# Side-chain substitutions at a nanobody interface with a Methanobrevibacter protein

The target was an Ig-like domain-containing protein from Methanobrevibacter.

Target sequence: KLNINLEPGEYILTATDPLTGLQMSYNITVLPVLFADNLEMKYKDGSTFNTLVLNGEGKPLANAKVTFNVNGVFYTKYSNSSGIAKLNINLMAGEYIITSEYDGMRISNTITIKD

Starting nanobody, numbered sequentially along the chain: EVQLVESGGGLVQPGGSLRLSCAASGFTFSGPYRIHWVRRAPGKGEELVARIPTFAGNTYYADSVKGRFTISADISKNTAYLQMNSLRVEDTAVYYCARSRIGSGYYSGSDYYDHWGQGTLVTVSS

A model of the two together, with the target as the first chain:
């Protein structure tokens, strides 16, 4: 059993049969699992920051534990049946970096809040 | 095959409201995509009006429409919407919905619009 902790991307895996010396090559695609856009909002407009979580086959992953880090504060949310973890944004006007984390993987985005 | 079909355009007086719809097929909104509303007025190039991930949230609006227009996405209906309030004559344009892919922190996303709808005309006049 092989644990693969590769960055998303395209890879070629070559396997060699130790008895025969035959080699087989396989293409491996490691899909990204977290997706989010930057958010631009007005102060107290009710906006949410949404992060999509996919499994390794590109399908929505429900009940994934997503940790958001914004302004030094951590929030834990679980993805719904559509793979979406949501965080309501109630910060003062300004610019912030938000980091979404799932299973050791992280993405960062900006939140811009205007008066 | 990916298709985007706009509807909801029409003639409206200044100050009025319209709601545009962009019904999508050939892909699911539970994926890493954005819907953009882009408009073209006579003699002008394309203007990005608003953008939303197909899974909602994380919106962006052009300064010219902030506070007047609201973009939304409904995964269950595979449809995005643009609610246009307080319409002005300068909002007159053909409005298109377009799709792009969202990148992750590990990949650059594509800002390139890979699919477009046919457009729907919005005319704002007295």
């Amino acid at each position: 059993k092989l644990n693969i902790n590769l960055e998303p991307g395209e890879y070629i895996l070559t396997a060699t049969d130790p008895l025969t010396g035959l080699q087989m090559s396989y293409n491996i695609t490691v899909l990204p699992v977290l997706f989010a856009d930057n958010l631009e909002m007005k102060y107290k407009d009710g906006s949410t920051f949404n992060t999509l979580v996919l499994n390794g086959e590109g399908k929505p992953l429900a009940n994934a534990k997503v940790t958001f880090n914004v302004n030094g504060v951590f929030y834990t949310k679980y993805s719904n049946s559509s793979g979406i973890a949501k965080l309501n944004i109630n910060l003062m006007a300004g610019e912030y970096i938000i980091t979404s984390e799932y299973d050791g993987m992280r993405i960062s985005n900006t939140i811009t809040i205007k008066d | 095959e990916v298709q985007l079909v706009e509807s909801g355009g029409g003639l409206v007086q200044p100050g009025g409201s319209l709601r545009l719809s962009c019904a999508a097929s050939g892909f699911t909104f539970s994926g890493p995509y954005r819907i953009h509303w882009v408009r073209r007025a006579p003699g002008k190039g394309e203007e990005l009006v608003a953008r939303i991930p197909t899974f909602a949230g994380n919106t962006y609006y052009a300064d010219s429409v902030k506070g007047r227009f609201t973009i939304s996405a409904d995964i269950s209906k595979n449809t995005a919407y643009l609610q246009m309030n307080s319409l002005r004559v300068e909002d007159t344009a053909v409005y298109y919905c377009a799709r792009s892919r969202i990148g992750s922190g590990y990949y650059s996303g594509s800002d390139y619009y890979d699919h477009w709808g046919q457009g729907t005309l919005v005319t704002v006049s007295s």

All structures and binding outcomes here are model predictions, and experiments might show something different.

## CDR1 and CDR3 at the rim

The first mutant changed the binder's Thr28 to Leu in CDR1 and Gly105 to Ala in CDR3, and predicted binding stayed about the same. Position 28 made no consistent contact with either side chain. Gly105 had only grazed target Ile107, and alanine merely extended that graze to target Arg106. The starting design remained the reference.

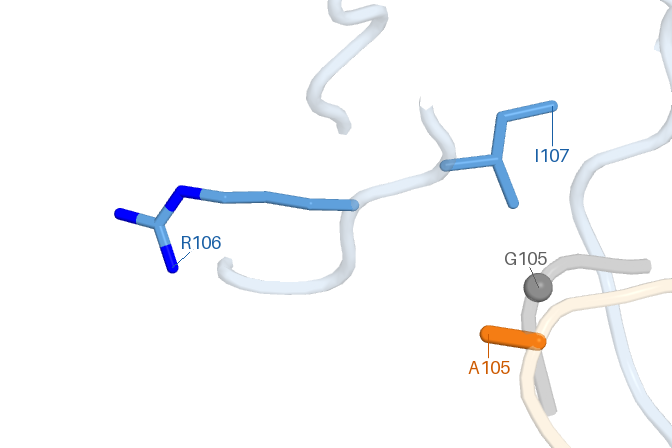
Gly105 to Ala, with the old residue in gray, the new one in orange, and target Arg106 and Ile107 in blue. Only one of the repeated predictions is pictured each time, with dashes for its possible hydrogen bonds; the text follows the consensus of the predictions, so the two can differ.

Ser30 to Thr in CDR1, with Tyr107 to Val in CDR3, performed on a par with the reference in silico. Thr30 settled against target Pro60, which serine had only brushed. Val107 still met target Pro32, but lost the tyrosine's packing against target Pro8 and Gly9 and its hydrogen bond to the backbone of target Val30. Either those contacts mattered little or the gain at position 30 offset them.

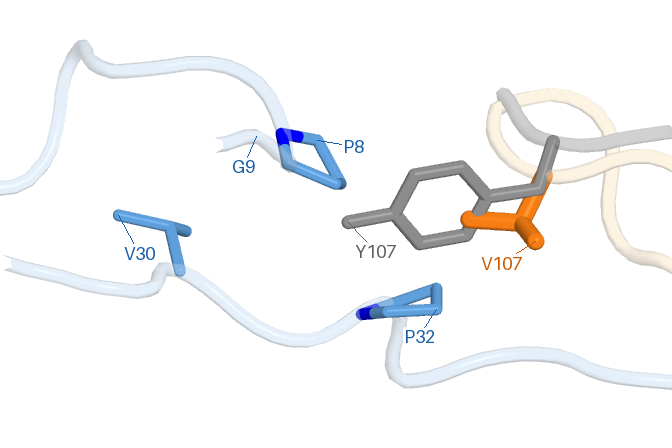
Tyr107 to Val beside target Pro8, Gly9, Val30 and Pro32.

Pro32 to Leu and Arg34 to His in CDR1, together with Tyr107 to Phe, were predicted to impair binding severely. The mutant could not be placed reliably on the target. In the reference, binder Pro32 lay against target Phe35, and Arg34 formed a salt bridge with target Asp37. Histidine, shorter and mostly uncharged, probably could not replace that bridge, although the other substitutions may have shared the blame.

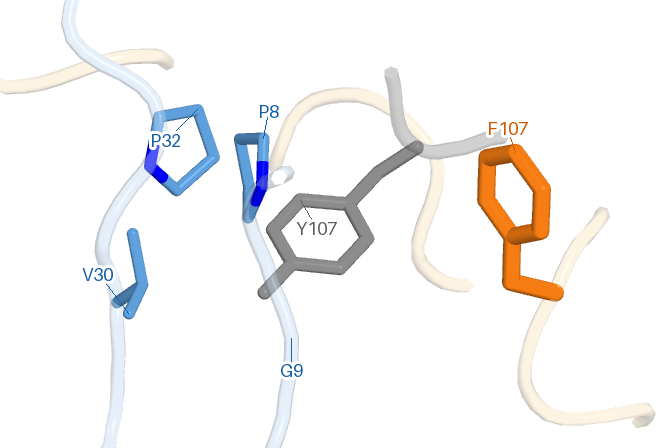
Tyr107 to Phe, laid onto the reference pose, with target Pro8, Gly9, Val30 and Pro32.

## CDR2 between target Asp37 and Asn50

Asn58 to Gln, alone in CDR2, was predicted to improve binding. Both amides hydrogen-bonded to the backbone of target Asp37 and Asn50 and lay against those residues and target Phe49. Glutamine, one methylene longer, also reached target Asn38 and Leu39. This broader fit apparently outweighed the loss of a main-chain hydrogen bond with target Thr48 and of binder Tyr60's contact with target Glu40. The mutant became the reference.

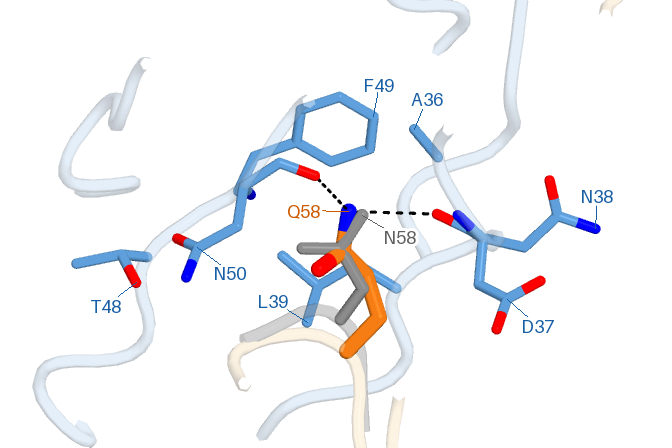
Asn58 to Gln among target Asp37, Asn38, Leu39, Thr48, Phe49 and Asn50.

Combining Arg34 to Lys, Pro53 to Glu and Gln58 to Asn was predicted to destabilize the complex greatly. Lys34 kept the salt bridge, but Glu53 put a negative charge beside target Asp37, where proline had rested, and repulsion was a likely consequence. The binder shifted, Asn58 only skimmed target Thr48 and Asn50, and the backbones of binder Phe55 and Ala56 lost their hydrogen bonds to target Asn50.

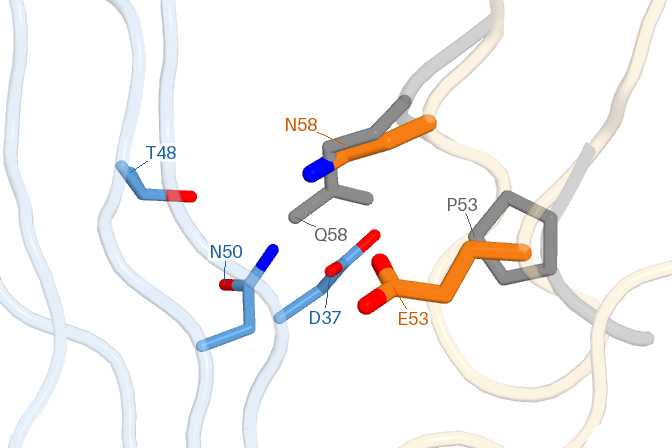
Gln58 to Asn and Pro53 to Glu near target Asp37, Thr48 and Asn50, with the old binder laid onto the new pose.

A mutant carrying Ser30 to Tyr, Gln58 to His and Tyr107 to Thr underperformed by a wide margin in silico. No dependable binding mode emerged. A rigid imidazole may have been unable to reproduce glutamine's hydrogen bonds, and tyrosine may have been too large where Ser30 had met target Ser82.

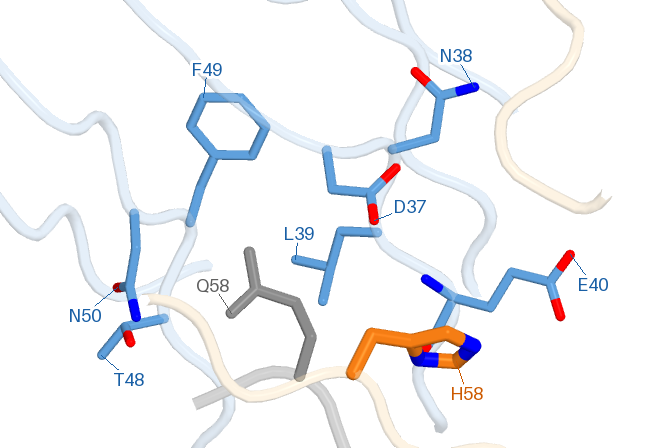
Gln58 to His with target Asp37, Asn38, Leu39, Glu40 and Asn50.

Ala56 to Ile in CDR2, paired with Tyr106 to Lys in CDR3, was predicted to impair binding. Ile56 kept its backbone hydrogen bond to target Asn50, but neighboring Phe55 lost its own, perhaps because the branched side chain disturbed the loop. Lys106 hardly reached target Glu7 and Pro8, against which the tyrosine had lain, so a positive charge near that glutamate yielded no salt bridge.

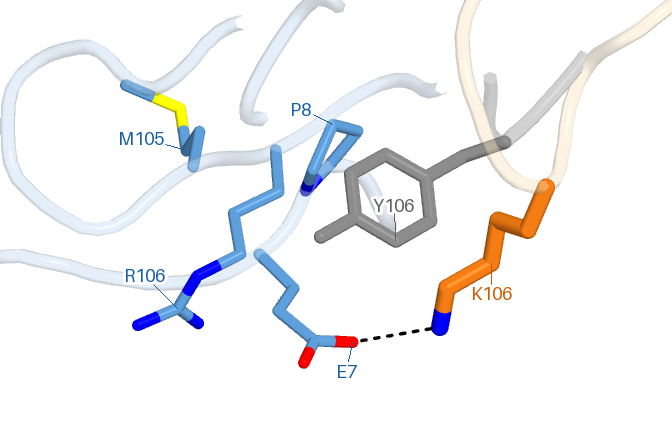
Tyr106 to Lys near target Glu7, Pro8, Met105 and Arg106.

With Phe55 to Tyr and Gln58 to Asn, the binder underperformed the reference in silico. Tyr55 still covered the hydrophobic target residues Leu52 and Ile84, but the backbone at positions 55 and 56 no longer bonded to target Asn50. Asn58 bonded to the backbone of target Thr48 in place of glutamine's wider network. A new main-chain hydrogen bond between binder Gly103 and target Ala36 evidently did not compensate.

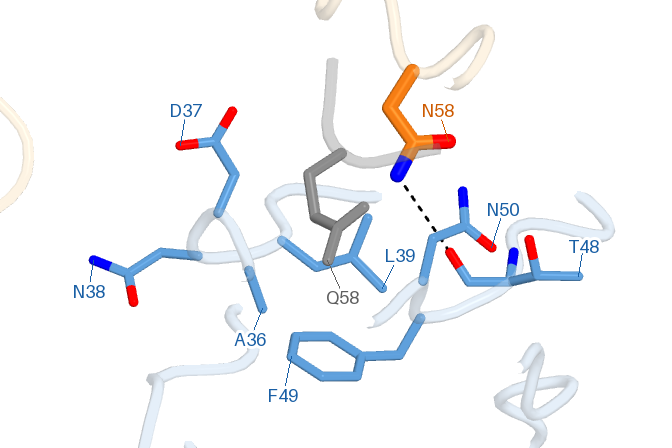
Gln58 to Asn beside target Asp37, Thr48, Phe49 and Asn50.

## Binder positions 30 and 102

Ser30 to Phe, with Ile102 to Phe in CDR3, was predicted to destabilize the complex severely. Ser30 had sat against target Ser82 and Ile102 against target Asp37, whereas the mutant's placement was too uncertain to assign contacts. One or both sites may have lacked room for an aromatic ring.

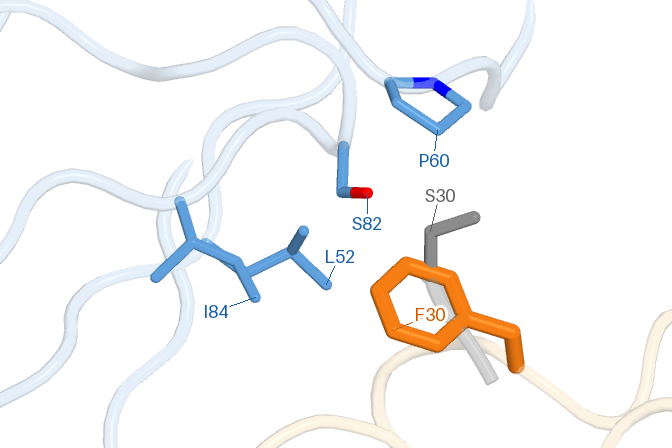
Ser30 to Phe near target Leu52, Pro60, Ser82 and Ile84.

The combination of Ser30 to Asp, Gln58 to Asn and Ile102 to Leu was predicted to impair binding. Residue 30 moved from target Ser82 to Pro60, and Leu102 spread across target Phe35, Ala36 and Asp37. However, Asn58 held only target Asp37, and binder Arg34 no longer packed against that aspartate. Extra packing in CDR3 seemed a poor trade for these losses.

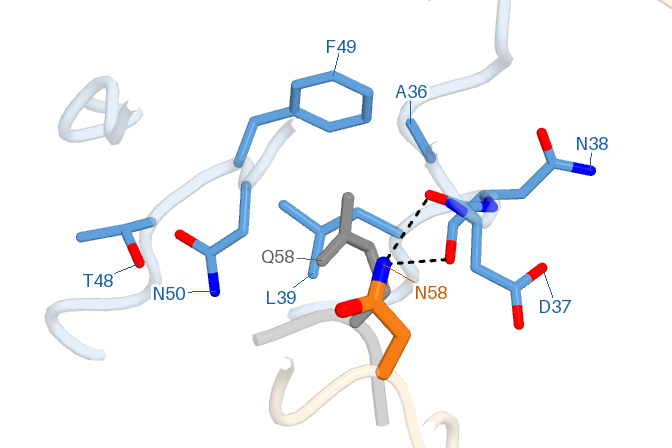
Gln58 to Asn with target Ala36, Asp37, Asn38, Leu39 and Asn50.

Changing Ser30 to Val, Gln58 to Met and Ile102 to Lys gave a mutant that underperformed drastically in silico. Its orientation on the target was unresolved, so there was no evidence that Lys102 paired with target Asp37. Methionine has roughly glutamine's reach but no amide, and losing those hydrogen bonds was one plausible cause.

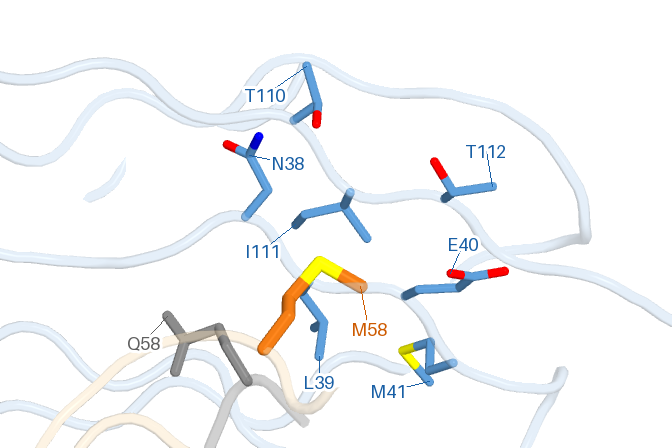
Gln58 to Met, laid onto the reference pose, with target Asn38, Leu39, Glu40 and Met41.

## The CDR2 turn and the CDR3 loop

Ala56 to Gly together with Tyr106 to Asn was predicted to stabilize the complex, and this mutant became the reference. Gly56 preserved the backbone hydrogen bond to target Asn50, while Asn106 gave up the tyrosine's contacts with target Glu7 and Pro8 and found no lasting partner. The contacts did not explain the gain. Glycine may have eased the turn, but neither substitution was tested alone.

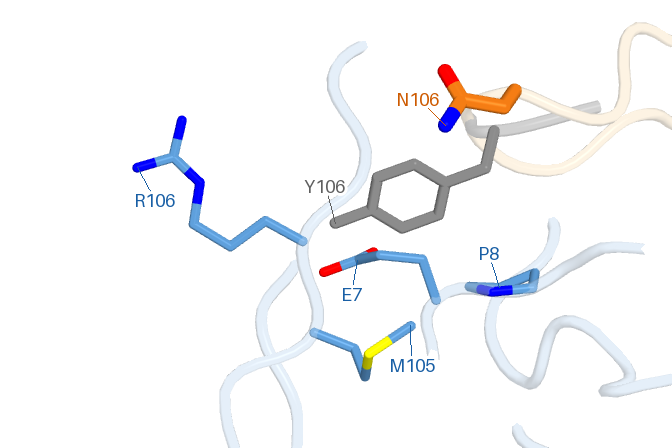
Tyr106 to Asn near target Glu7, Pro8, Met105 and Arg106.

Gly57 to Gln, Gln58 to Ala and Ser104 to Leu were together predicted to impair binding greatly. In a shifted pose, Gln57 met target Leu39 and hydrogen-bonded to target Thr48, but Ala58 kept none of glutamine's network and Gly56 let go of target Asn50. Leu104 still touched target Pro32, yet lost the serine's contact with target Phe35 and its hydrogen bond to the backbone of target Leu34. Removing polar anchors from both loops probably contributed.

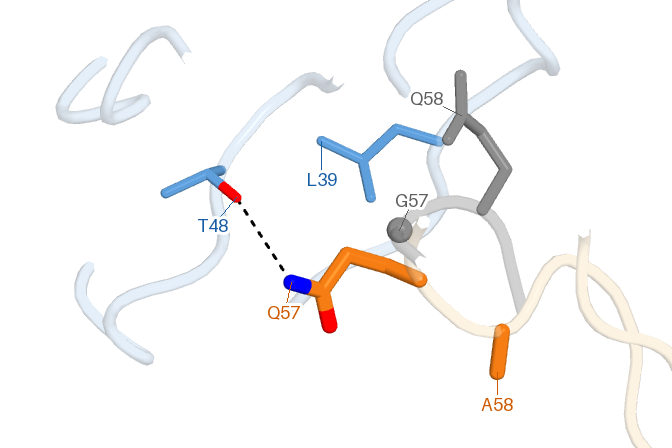
Gln58 to Ala and Gly57 to Gln beside target Leu39 and Thr48, with the old binder laid onto the new pose.

Pro53 to Met on its own left predicted binding essentially unchanged and was not kept. Proline had contacted only target Asp37, whereas the longer, uncharged methionine also reached target Ala36 and Asn50. Meanwhile, binder framework residue Ile75 parted from target Ile84, and Ile102 from target Asp37, so gains and losses may have canceled.

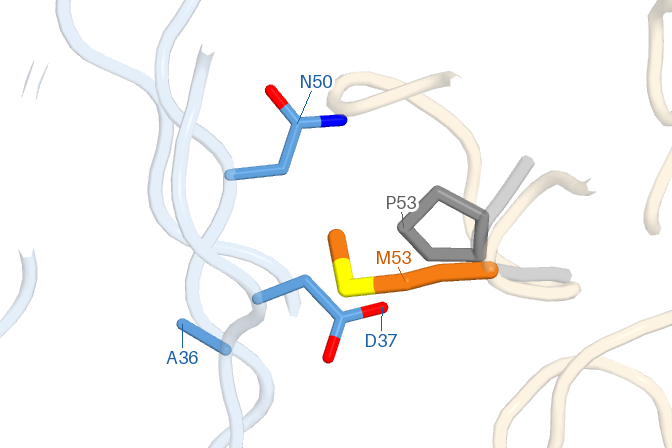
Pro53 to Met with target Ala36, Asp37 and Asn50.

The pairing of Gly57 to Asp with Ile102 to Tyr underperformed heavily in silico. Gly57 had lightly touched target Thr48 and Asn50, and Ile102 had rested on target Ala36 and Asp37, but the mutant gave no trustworthy complex. As with phenylalanine earlier, a ring at position 102 may have been too bulky. The turn may also have needed glycine's flexibility at position 57.

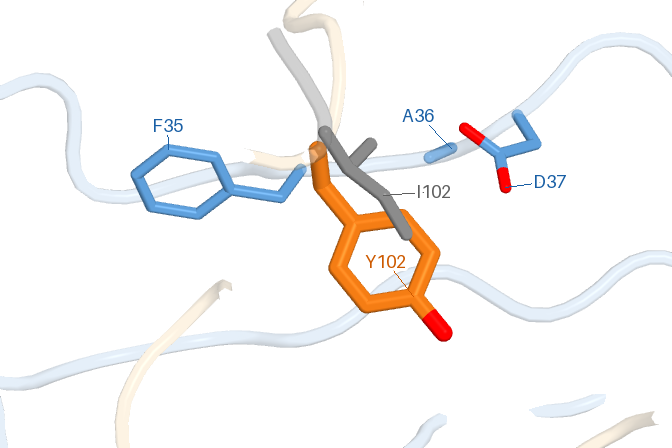
Ile102 to Tyr beside target Phe35, Ala36 and Asp37.

## CDR1 near target Leu52, alongside CDR2

Gly31 to Leu with Gln58 to Asn was predicted to destabilize the complex. Leu31 only grazed target Leu52 and Gly58, although binder Pro32 gained a contact with target Leu54. Asn58 recovered much of its starting arrangement, including the main-chain bond to target Thr48, but fell short of target Asn38 and Leu39. Given the earlier single substitution at position 58, the shorter amide was the likelier cause.

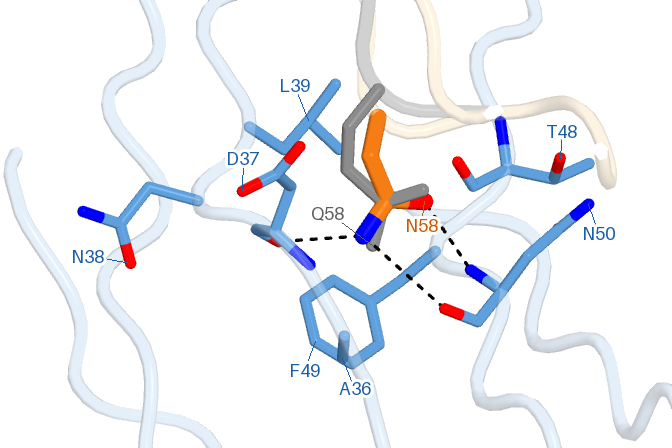
Gln58 to Asn among target Asp37, Asn38, Leu39, Thr48, Phe49 and Asn50.

Gly31 to Ala alone roughly matched the reference in silico and did not replace it. Like glycine, alanine made only glancing contact with target Leu52, so the added methyl group appeared to be tolerated without contributing.

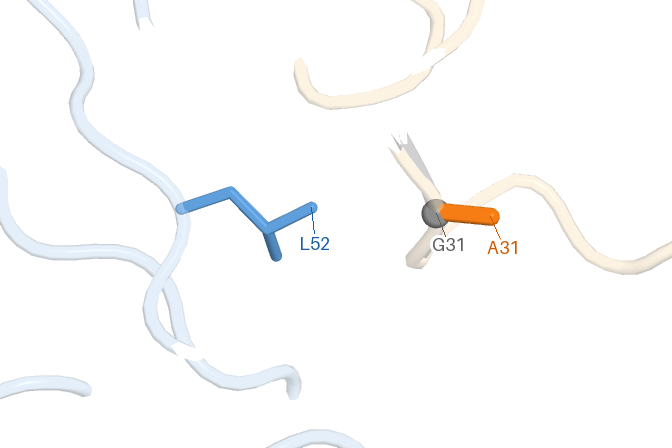
Gly31 to Ala near target Leu52.

A mutant combining Gly31 to Ala, Pro53 to Met and, also in CDR2, Thr59 to Asp outperformed the reference in silico. Ala31 again skimmed target Leu52, and Met53 again spanned target Ala36, Asp37 and Asn50. Asp59, like threonine, scarcely touched target Glu40. Binder Phe55 lost its backbone bond to target Asn50, and Ile75 and Ile102 lost their packing against target Ile84 and Asp37, respectively. These contacts did not account for the gain. Because the first two substitutions had each been neutral, either Asp59 or the combination could have been responsible. All three were kept.

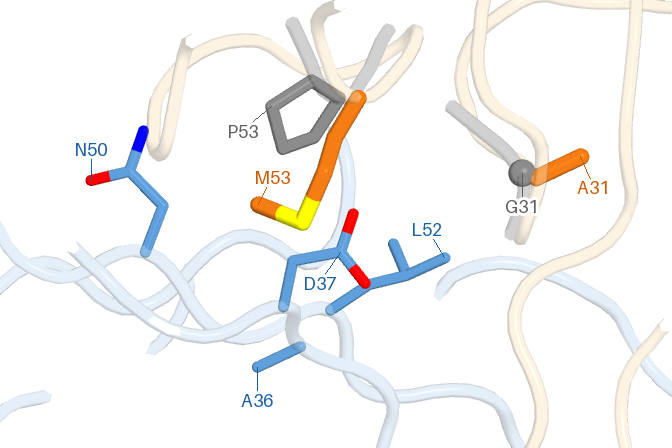
Pro53 to Met and Gly31 to Ala with target Ala36, Asp37, Asn50 and Leu52.

## The whole interface

That last mutant was the best overall, and it far outperformed the starting nanobody in silico, with a confidently modeled interface. It carried Gly31 to Ala, Pro53 to Met, Ala56 to Gly, Asn58 to Gln, Thr59 to Asp and Tyr106 to Asn.

Final sequence: EVQLVESGGGLVQPGGSLRLSCAASGFTFSAPYRIHWVRRAPGKGEELVARIMTFGGQDYYADSVKGRFTISADISKNTAYLQMNSLRVEDTAVYYCARSRIGSGNYSGSDYYDHWGQGTLVTVSS

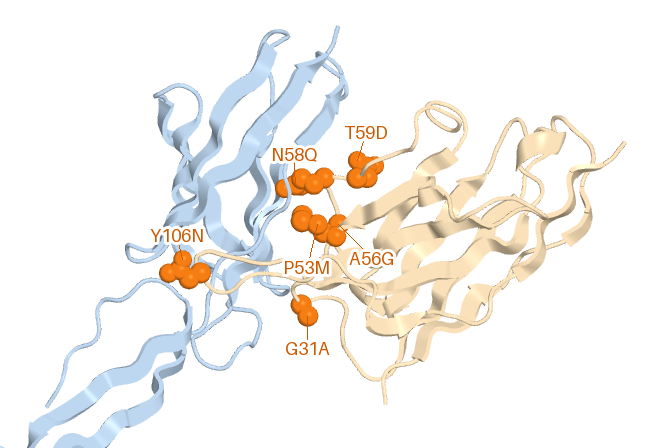
The final complex, with the target in pale blue, the binder in pale orange and the side chains that differ from the start as orange spheres.

The predictions favored a binder anchored on target Asp37 and Asn50. The clearest preference was for glutamine at binder position 58, an amide long enough to bond to their backbone while lying along target Asn38 and Leu39. Around it, the favored designs had a positive Arg34 facing target Asp37, an uncharged proline or methionine at 53, and small residues at 56 and 57. Binder Phe55 covered target Leu52 and Ile84, binder Pro32 and Ile102 met target Phe35, and Ser104 bonded to the backbone of target Leu34. The tyrosines at 106 and 107 appeared replaceable.

The predictions disfavored shortening or removing the amide at 58. They also argued against a negative charge at 53, loss of the positive charge at 34, larger residues at 56 and 57, and aromatic rings at 30 or 102, although these further cautions rested on mutants with several substitutions.